Designing a minibinder against SecB

The binder covers a strand of the target's beta sheet, the loop that follows it and a neighbouring helical surface. The target is the protein-export protein SecB from Rhodospirillum rubrum.

Target sequence: MSDETATPGADQAPLIINGQYIKDLSFEVPNAPRIFAELDGQPEVPINVDVTATPVGERFFEVSLKFRIEGRIKGKVAFIAELDYCAVATVNLPDEHIHPVLLIEVPRLMFPFARNILADLTRDGGFLPLMIQPLDFAAMYRNRVQAAQSQAAAENAAAN

Starting binder, 92 residues: QVYFRRAYLIALRLVRYLIRYFRGVSSYRIRFRFTPLSGGRWGYRLRLYFNGREVEMEIYRDYDDDDDDDIFDFFIRDDDDDDDIYFIIRLR

Every structure and binding outcome here comes from computation rather than experiment. Substitutions are always in the binder. Each candidate is made from the current lead, initially the starting design, and compared with it.

Q: Y28, on the binder's first strand, rests against target F27 and V29 and pairs with V29's backbone. What does Y28R do to predicted binding?

A: It weakens it greatly. Arginine still touches target V29 but loses F27 and the backbone pairing. A flexible, charged side chain probably suits this hydrophobic patch poorly.

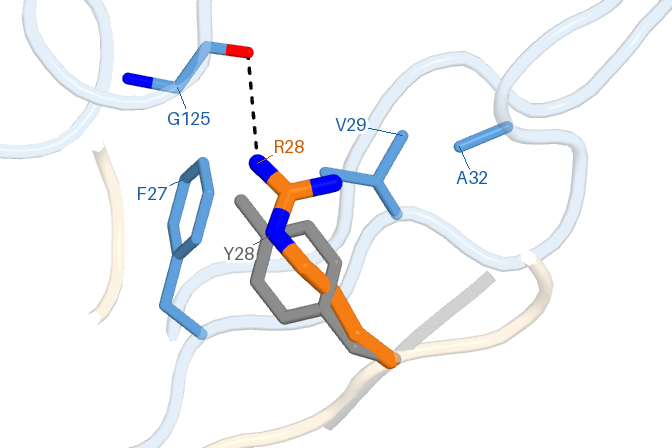
Y28R near target F27, V29, A32 and G125, with the old side chain gray, the new one orange and target residues blue. In every panel, a dashed line is a polar contact in that particular model; the text follows the consensus of the predictions, so the two can differ.

Q: Binder V25 and S26, where the first helix turns into a loop, graze target P33, while strand residue R31 forms a salt bridge with target D24. Could V25I, S26M and R31L boost affinity?

A: No, predicted binding stays about level, and the lead stands. The first two positions remain peripheral. L31 trades its salt bridge for contact with target S26, and a new bridge from binder R29 to target E28 may compensate.

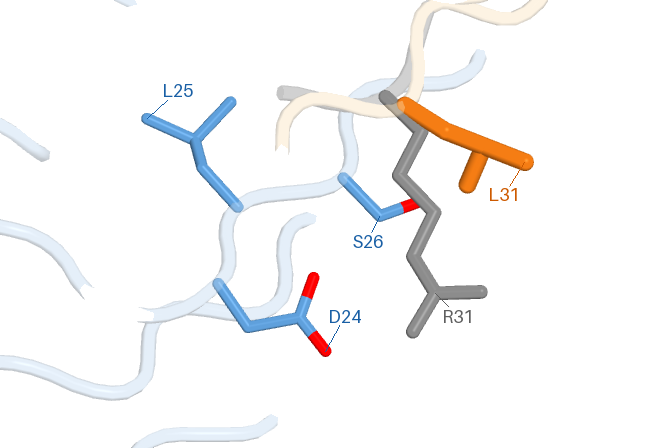
R31L beside target D24, L25 and S26.

Q: R23, on the binder's first helix, hydrogen-bonds to the backbone of target D124 and touches G125. Is R23P enhancing, neutral or detrimental?

A: Neutral in the prediction, and not adopted. Proline makes no lasting contact, and the binder shifts. Its R16 loses target D120 while its Y8 reaches target L25 and L121, possibly an even trade.

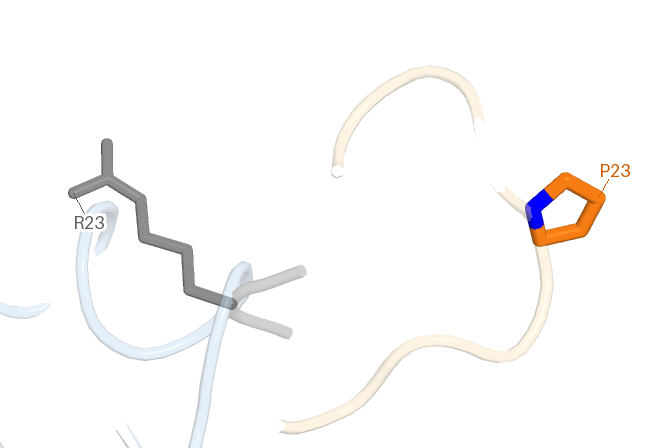
R23P, with the old binder laid onto the new pose.

Q: On that helix, R16 forms salt bridges with target D120 and D124, and G24 skims target P33 and F36. Binder loop residue D62 has no steady contact. What do R16L, G24Q and D62Y do to binding?

A: They weaken predicted binding. Leucine lies against target D120, L121 and D124 but cannot pair with the acids' charges. That is a plausible cause, though the substitutions are not separated.

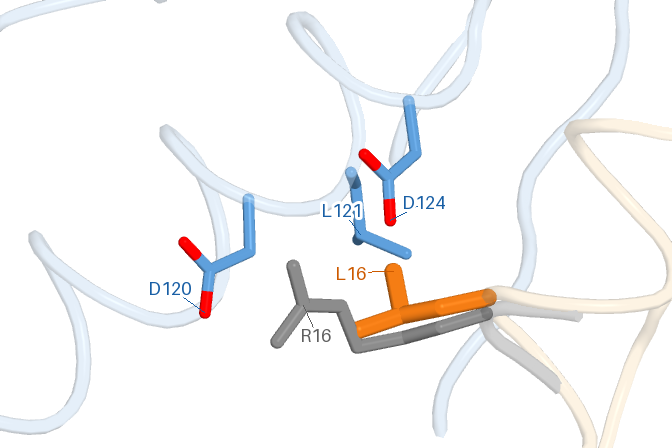
R16L beside target D120, L121 and D124.

Q: Binder R16 bridges those same acids, strand residue I30 pairs with target F27, and second-strand Y44 brushes target Y21 and I22. Could R16G, I30F and Y44M boost binding?

A: No, predicted binding falls sharply. F30 keeps the pairing and adds target L25, but glycine gives up both salt bridges and may loosen the helix.

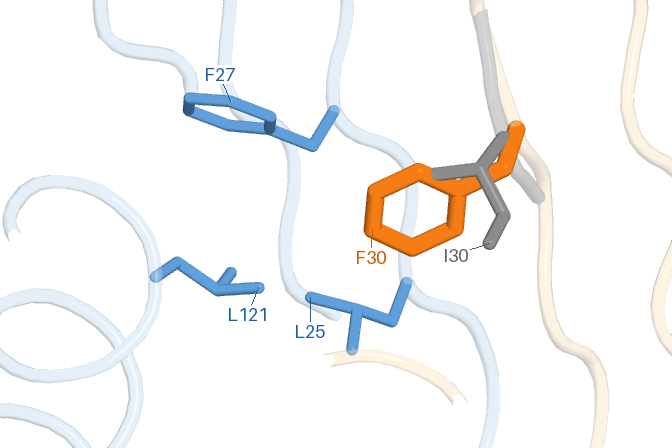
I30F among target L25, F27 and L121.

Q: Y8, early in the binder's first helix, leans on target I22. Is Y8F enhancing, neutral or detrimental?

A: Detrimental to modelled affinity. Without its hydroxyl, the ring leaves target I22 for L25 and L121. A polar group may help position this residue, though the contacts do not settle why.

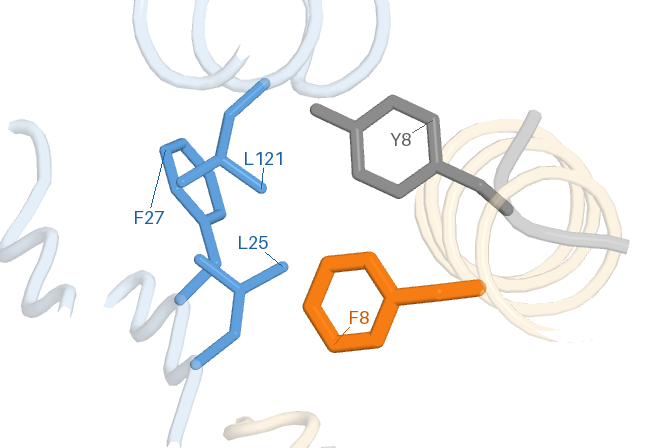
Y8F near target L25, F27 and L121, with the old binder laid onto the new pose.

Q: Binder Y28 lies on target F27 and V29. What does Y28F do to binding?

A: It strengthens predicted binding, and this candidate becomes the current lead. Phenylalanine keeps both contacts and the backbone pairing, while binder R23 gains target F36. The hydrophobic patch seems to prefer a ring without a polar hydroxyl.

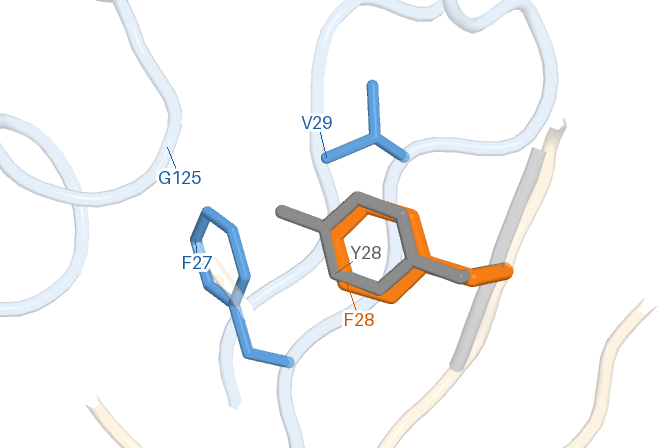
Y28F beside target F27, V29 and G125.

Q: I19, on the binder's first helix, sits against target F27 and D124. Could I19V boost affinity?

A: No, computed affinity drops steeply. Valine only grazes target P33 and F36, and the binder shifts, parting its R16 from target D120. R23P tolerates a similar shift, so the lost packing at position 19 may be what matters.

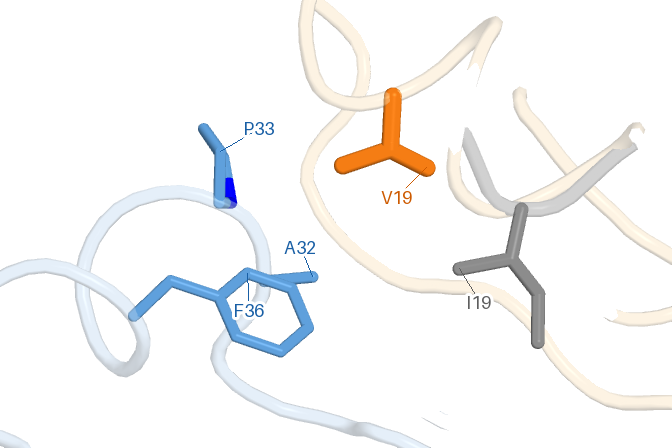
I19V near target A32, P33 and F36, with the old binder laid onto the new pose.

Q: Along the binder's first strand, F28 covers target F27 and V29, F32 covers target I22 and L25, and F34 pairs with target K23. How would you classify F28A, F32K and F34M together?

A: Strongly detrimental, with no reliable binding arrangement predicted. Removing three rings and putting a charge against hydrophobic residues probably undermines this face, but the blame cannot be divided.

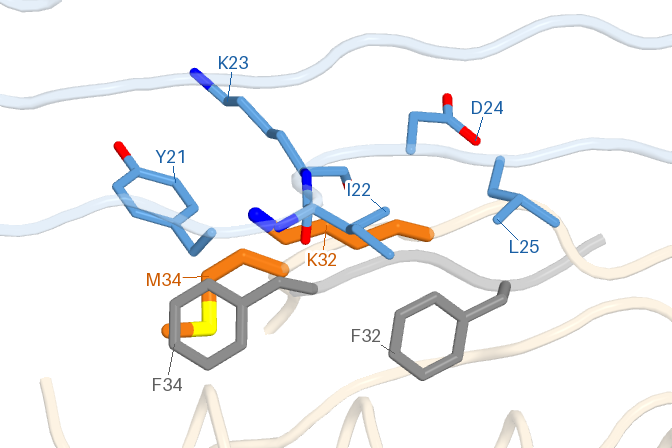
F32K and F34M laid onto the earlier design's pose, along target Y21 to L25.

Q: Binder R16 and its helix neighbour R20 both form salt bridges with target D124, and binder R29 hydrogen-bonds to target S26. What do R16N, R20K and R29Q do to binding?

A: They greatly weaken modelled binding. N16 scarcely reaches the acid, K20 has no steady contact, and Q29 loses the hydrogen bond. Lysine keeps the charge, so arginine's reach and shape may matter too.

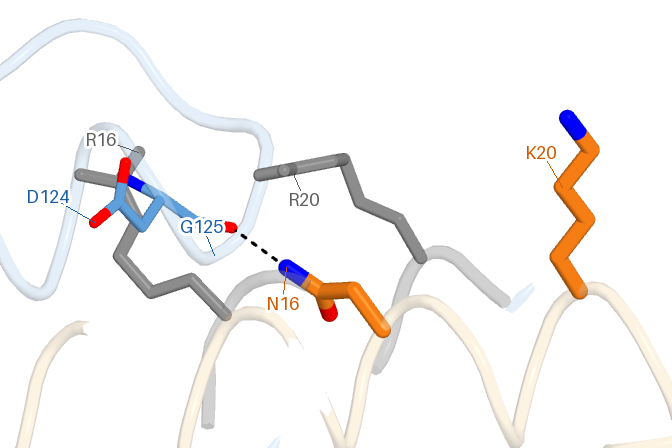
R16N and R20K near target D124 and G125, with the old binder laid onto the new pose.

Q: G24, near the end of the binder's first helix, lightly touches target P33. Could G24D boost binding?

A: No, binding is expected to stay about level, and the lead is unchanged. Aspartate makes the same glancing contact, probably too peripheral for its charge to matter.

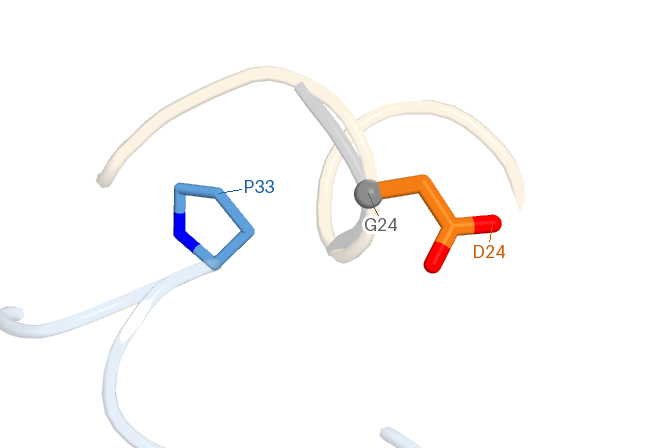
G24D beside target P33.

Q: Binder Y8 touches target I22, while binder I19 and F28 both meet target F27. Are Y8R, I19V and F28L together enhancing, neutral or detrimental?

A: Strongly detrimental in the prediction. R8 hydrogen-bonds to target Q20's backbone and V19 keeps its contacts here, but L28 retains only backbone pairing. Losing the ring may contribute, as may I19V, which is costly alone.

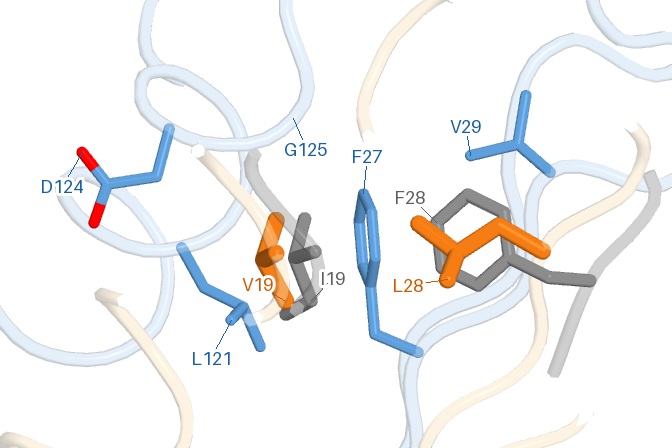
I19V and F28L among target F27, V29, L121 and D124.

Q: Binder R16 pairs with target D120 and D124, and binder F32 and F34 bond to the backbone of target L25 and K23. What do R16E, F32Y and F34I do to binding?

A: They weaken predicted binding severely, leaving no dependable model of the complex. Glutamate may be repelled by the acids, and tyrosine adds polarity at a hydrophobic site, but neither effect is isolated.

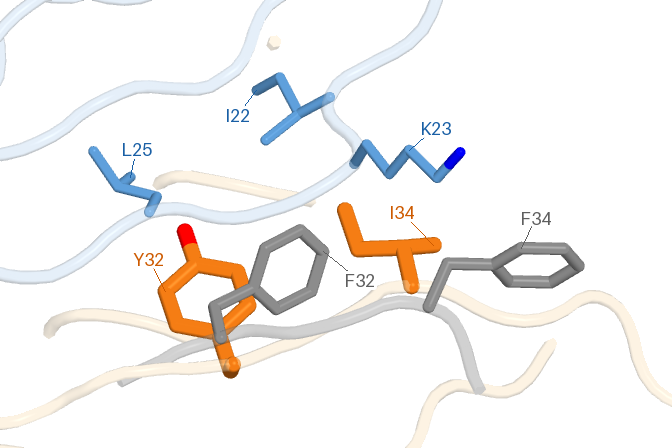
F32Y and F34I beside target I22, K23 and L25.

Q: Binder Y8 and F32 both contact target I22, and binder S26 skims target A32 and P33. Could Y8S, S26G and F32I boost affinity?

A: Yes, predicted affinity rises, and all three enter the current lead. S8 hydrogen-bonds to target I22's backbone, and I32 keeps packing and pairing with target L25. Binder L12 gains target I117, and binder S27 gains hydrogen bonds to the backbone of target P30 and A32. Smaller side chains may jointly allow a closer fit.

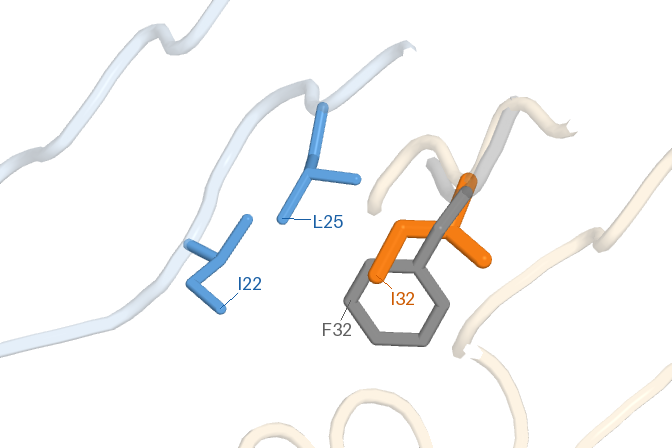
F32I beside target I22 and L25.

Q: R5, in the binder's opening loop, pairs backbone to backbone with target Q20. Is R5Q enhancing, neutral or detrimental?

A: Neutral for computed affinity, so the lead keeps arginine. Glutamine adds contact with target Y21 and preserves the backbone bond, which probably depends little on the side chain.

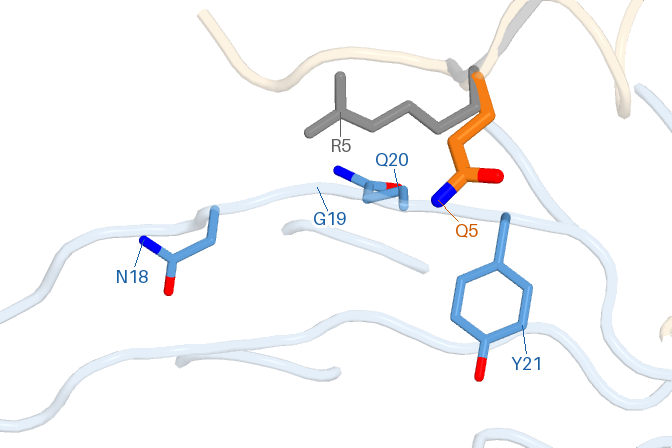
R5Q beside target N18, G19, Q20 and Y21.

Q: Binder I32 rests on target L25 and pairs with its backbone. What does I32K do to binding?

A: It weakens predicted binding greatly. Lysine keeps the pairing and touches target I22 and L25, so lost contacts are not the explanation. Burying a charge among hydrophobic side chains is the likely cost.

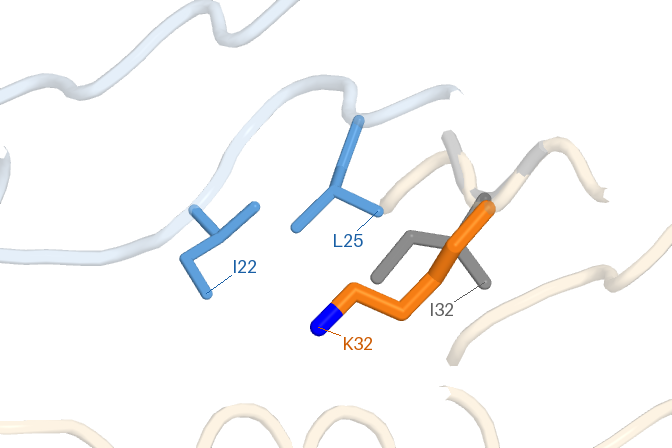
I32K beside target I22 and L25.

Q: Binder loop residue S27 hydrogen-bonds to the backbone of target P30 and A32. Could S27P boost binding?

A: No, modelled binding holds roughly steady, and serine stays. Proline still touches target P30 but loses the hydrogen bonds. Either they contribute little or a stiffer loop may offset their loss.

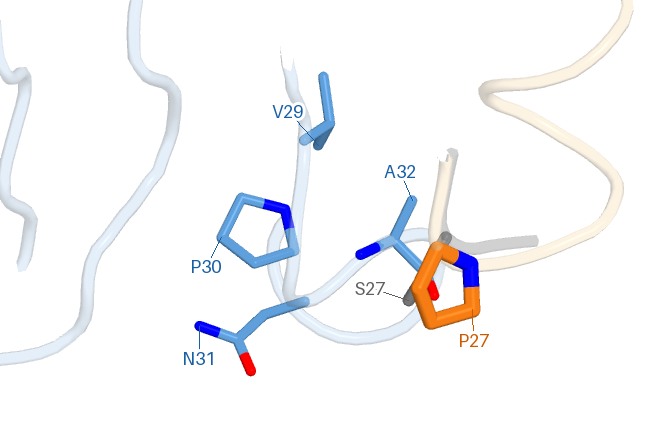
S27P beside target V29, P30, N31 and A32.

The best design carries Y8S, S26G, Y28F and F32I. It is predicted to bind far better than the start, with a confidently modelled interface.

Final sequence: QVYFRRASLIALRLVRYLIRYFRGVGSFRIRIRFTPLSGGRWGYRLRLYFNGREVEMEIYRDYDDDDDDDIFDFFIRDDDDDDDIYFIIRLR

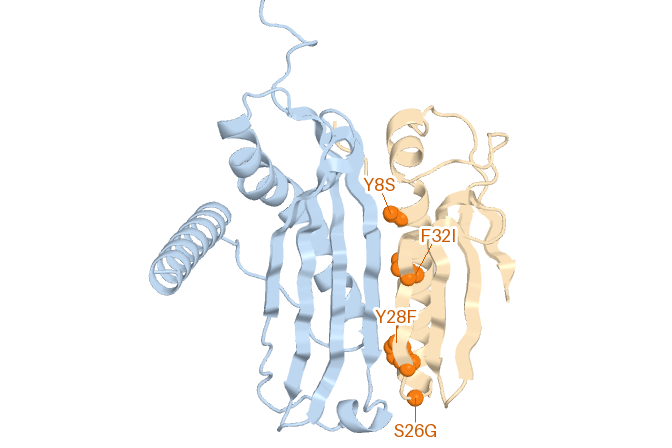
The final complex, with the target pale blue, the binder pale orange and side chains that differ from the start as orange spheres.

The predictions favor a binder whose residues 28 to 34 pair with the target backbone from V29 back to K23. They prefer phenylalanine at binder position 28, over target F27 and V29, and a hydrophobic residue such as isoleucine at 32, against target L25. On the binder's helix, they favor isoleucine at 19 and arginines at 16 and 20 facing the target's D120 and D124 patch, although the arginines are only changed in combinations. A small polar residue at 8 fits well, at least alongside G26 and I32.

Binder positions 5, 23, 24 and 27 tolerate the single substitutions tried. The predictions argue against positive charge at 28 or 32, valine at 19, phenylalanine at 8, and stripping the helix of its salt bridges.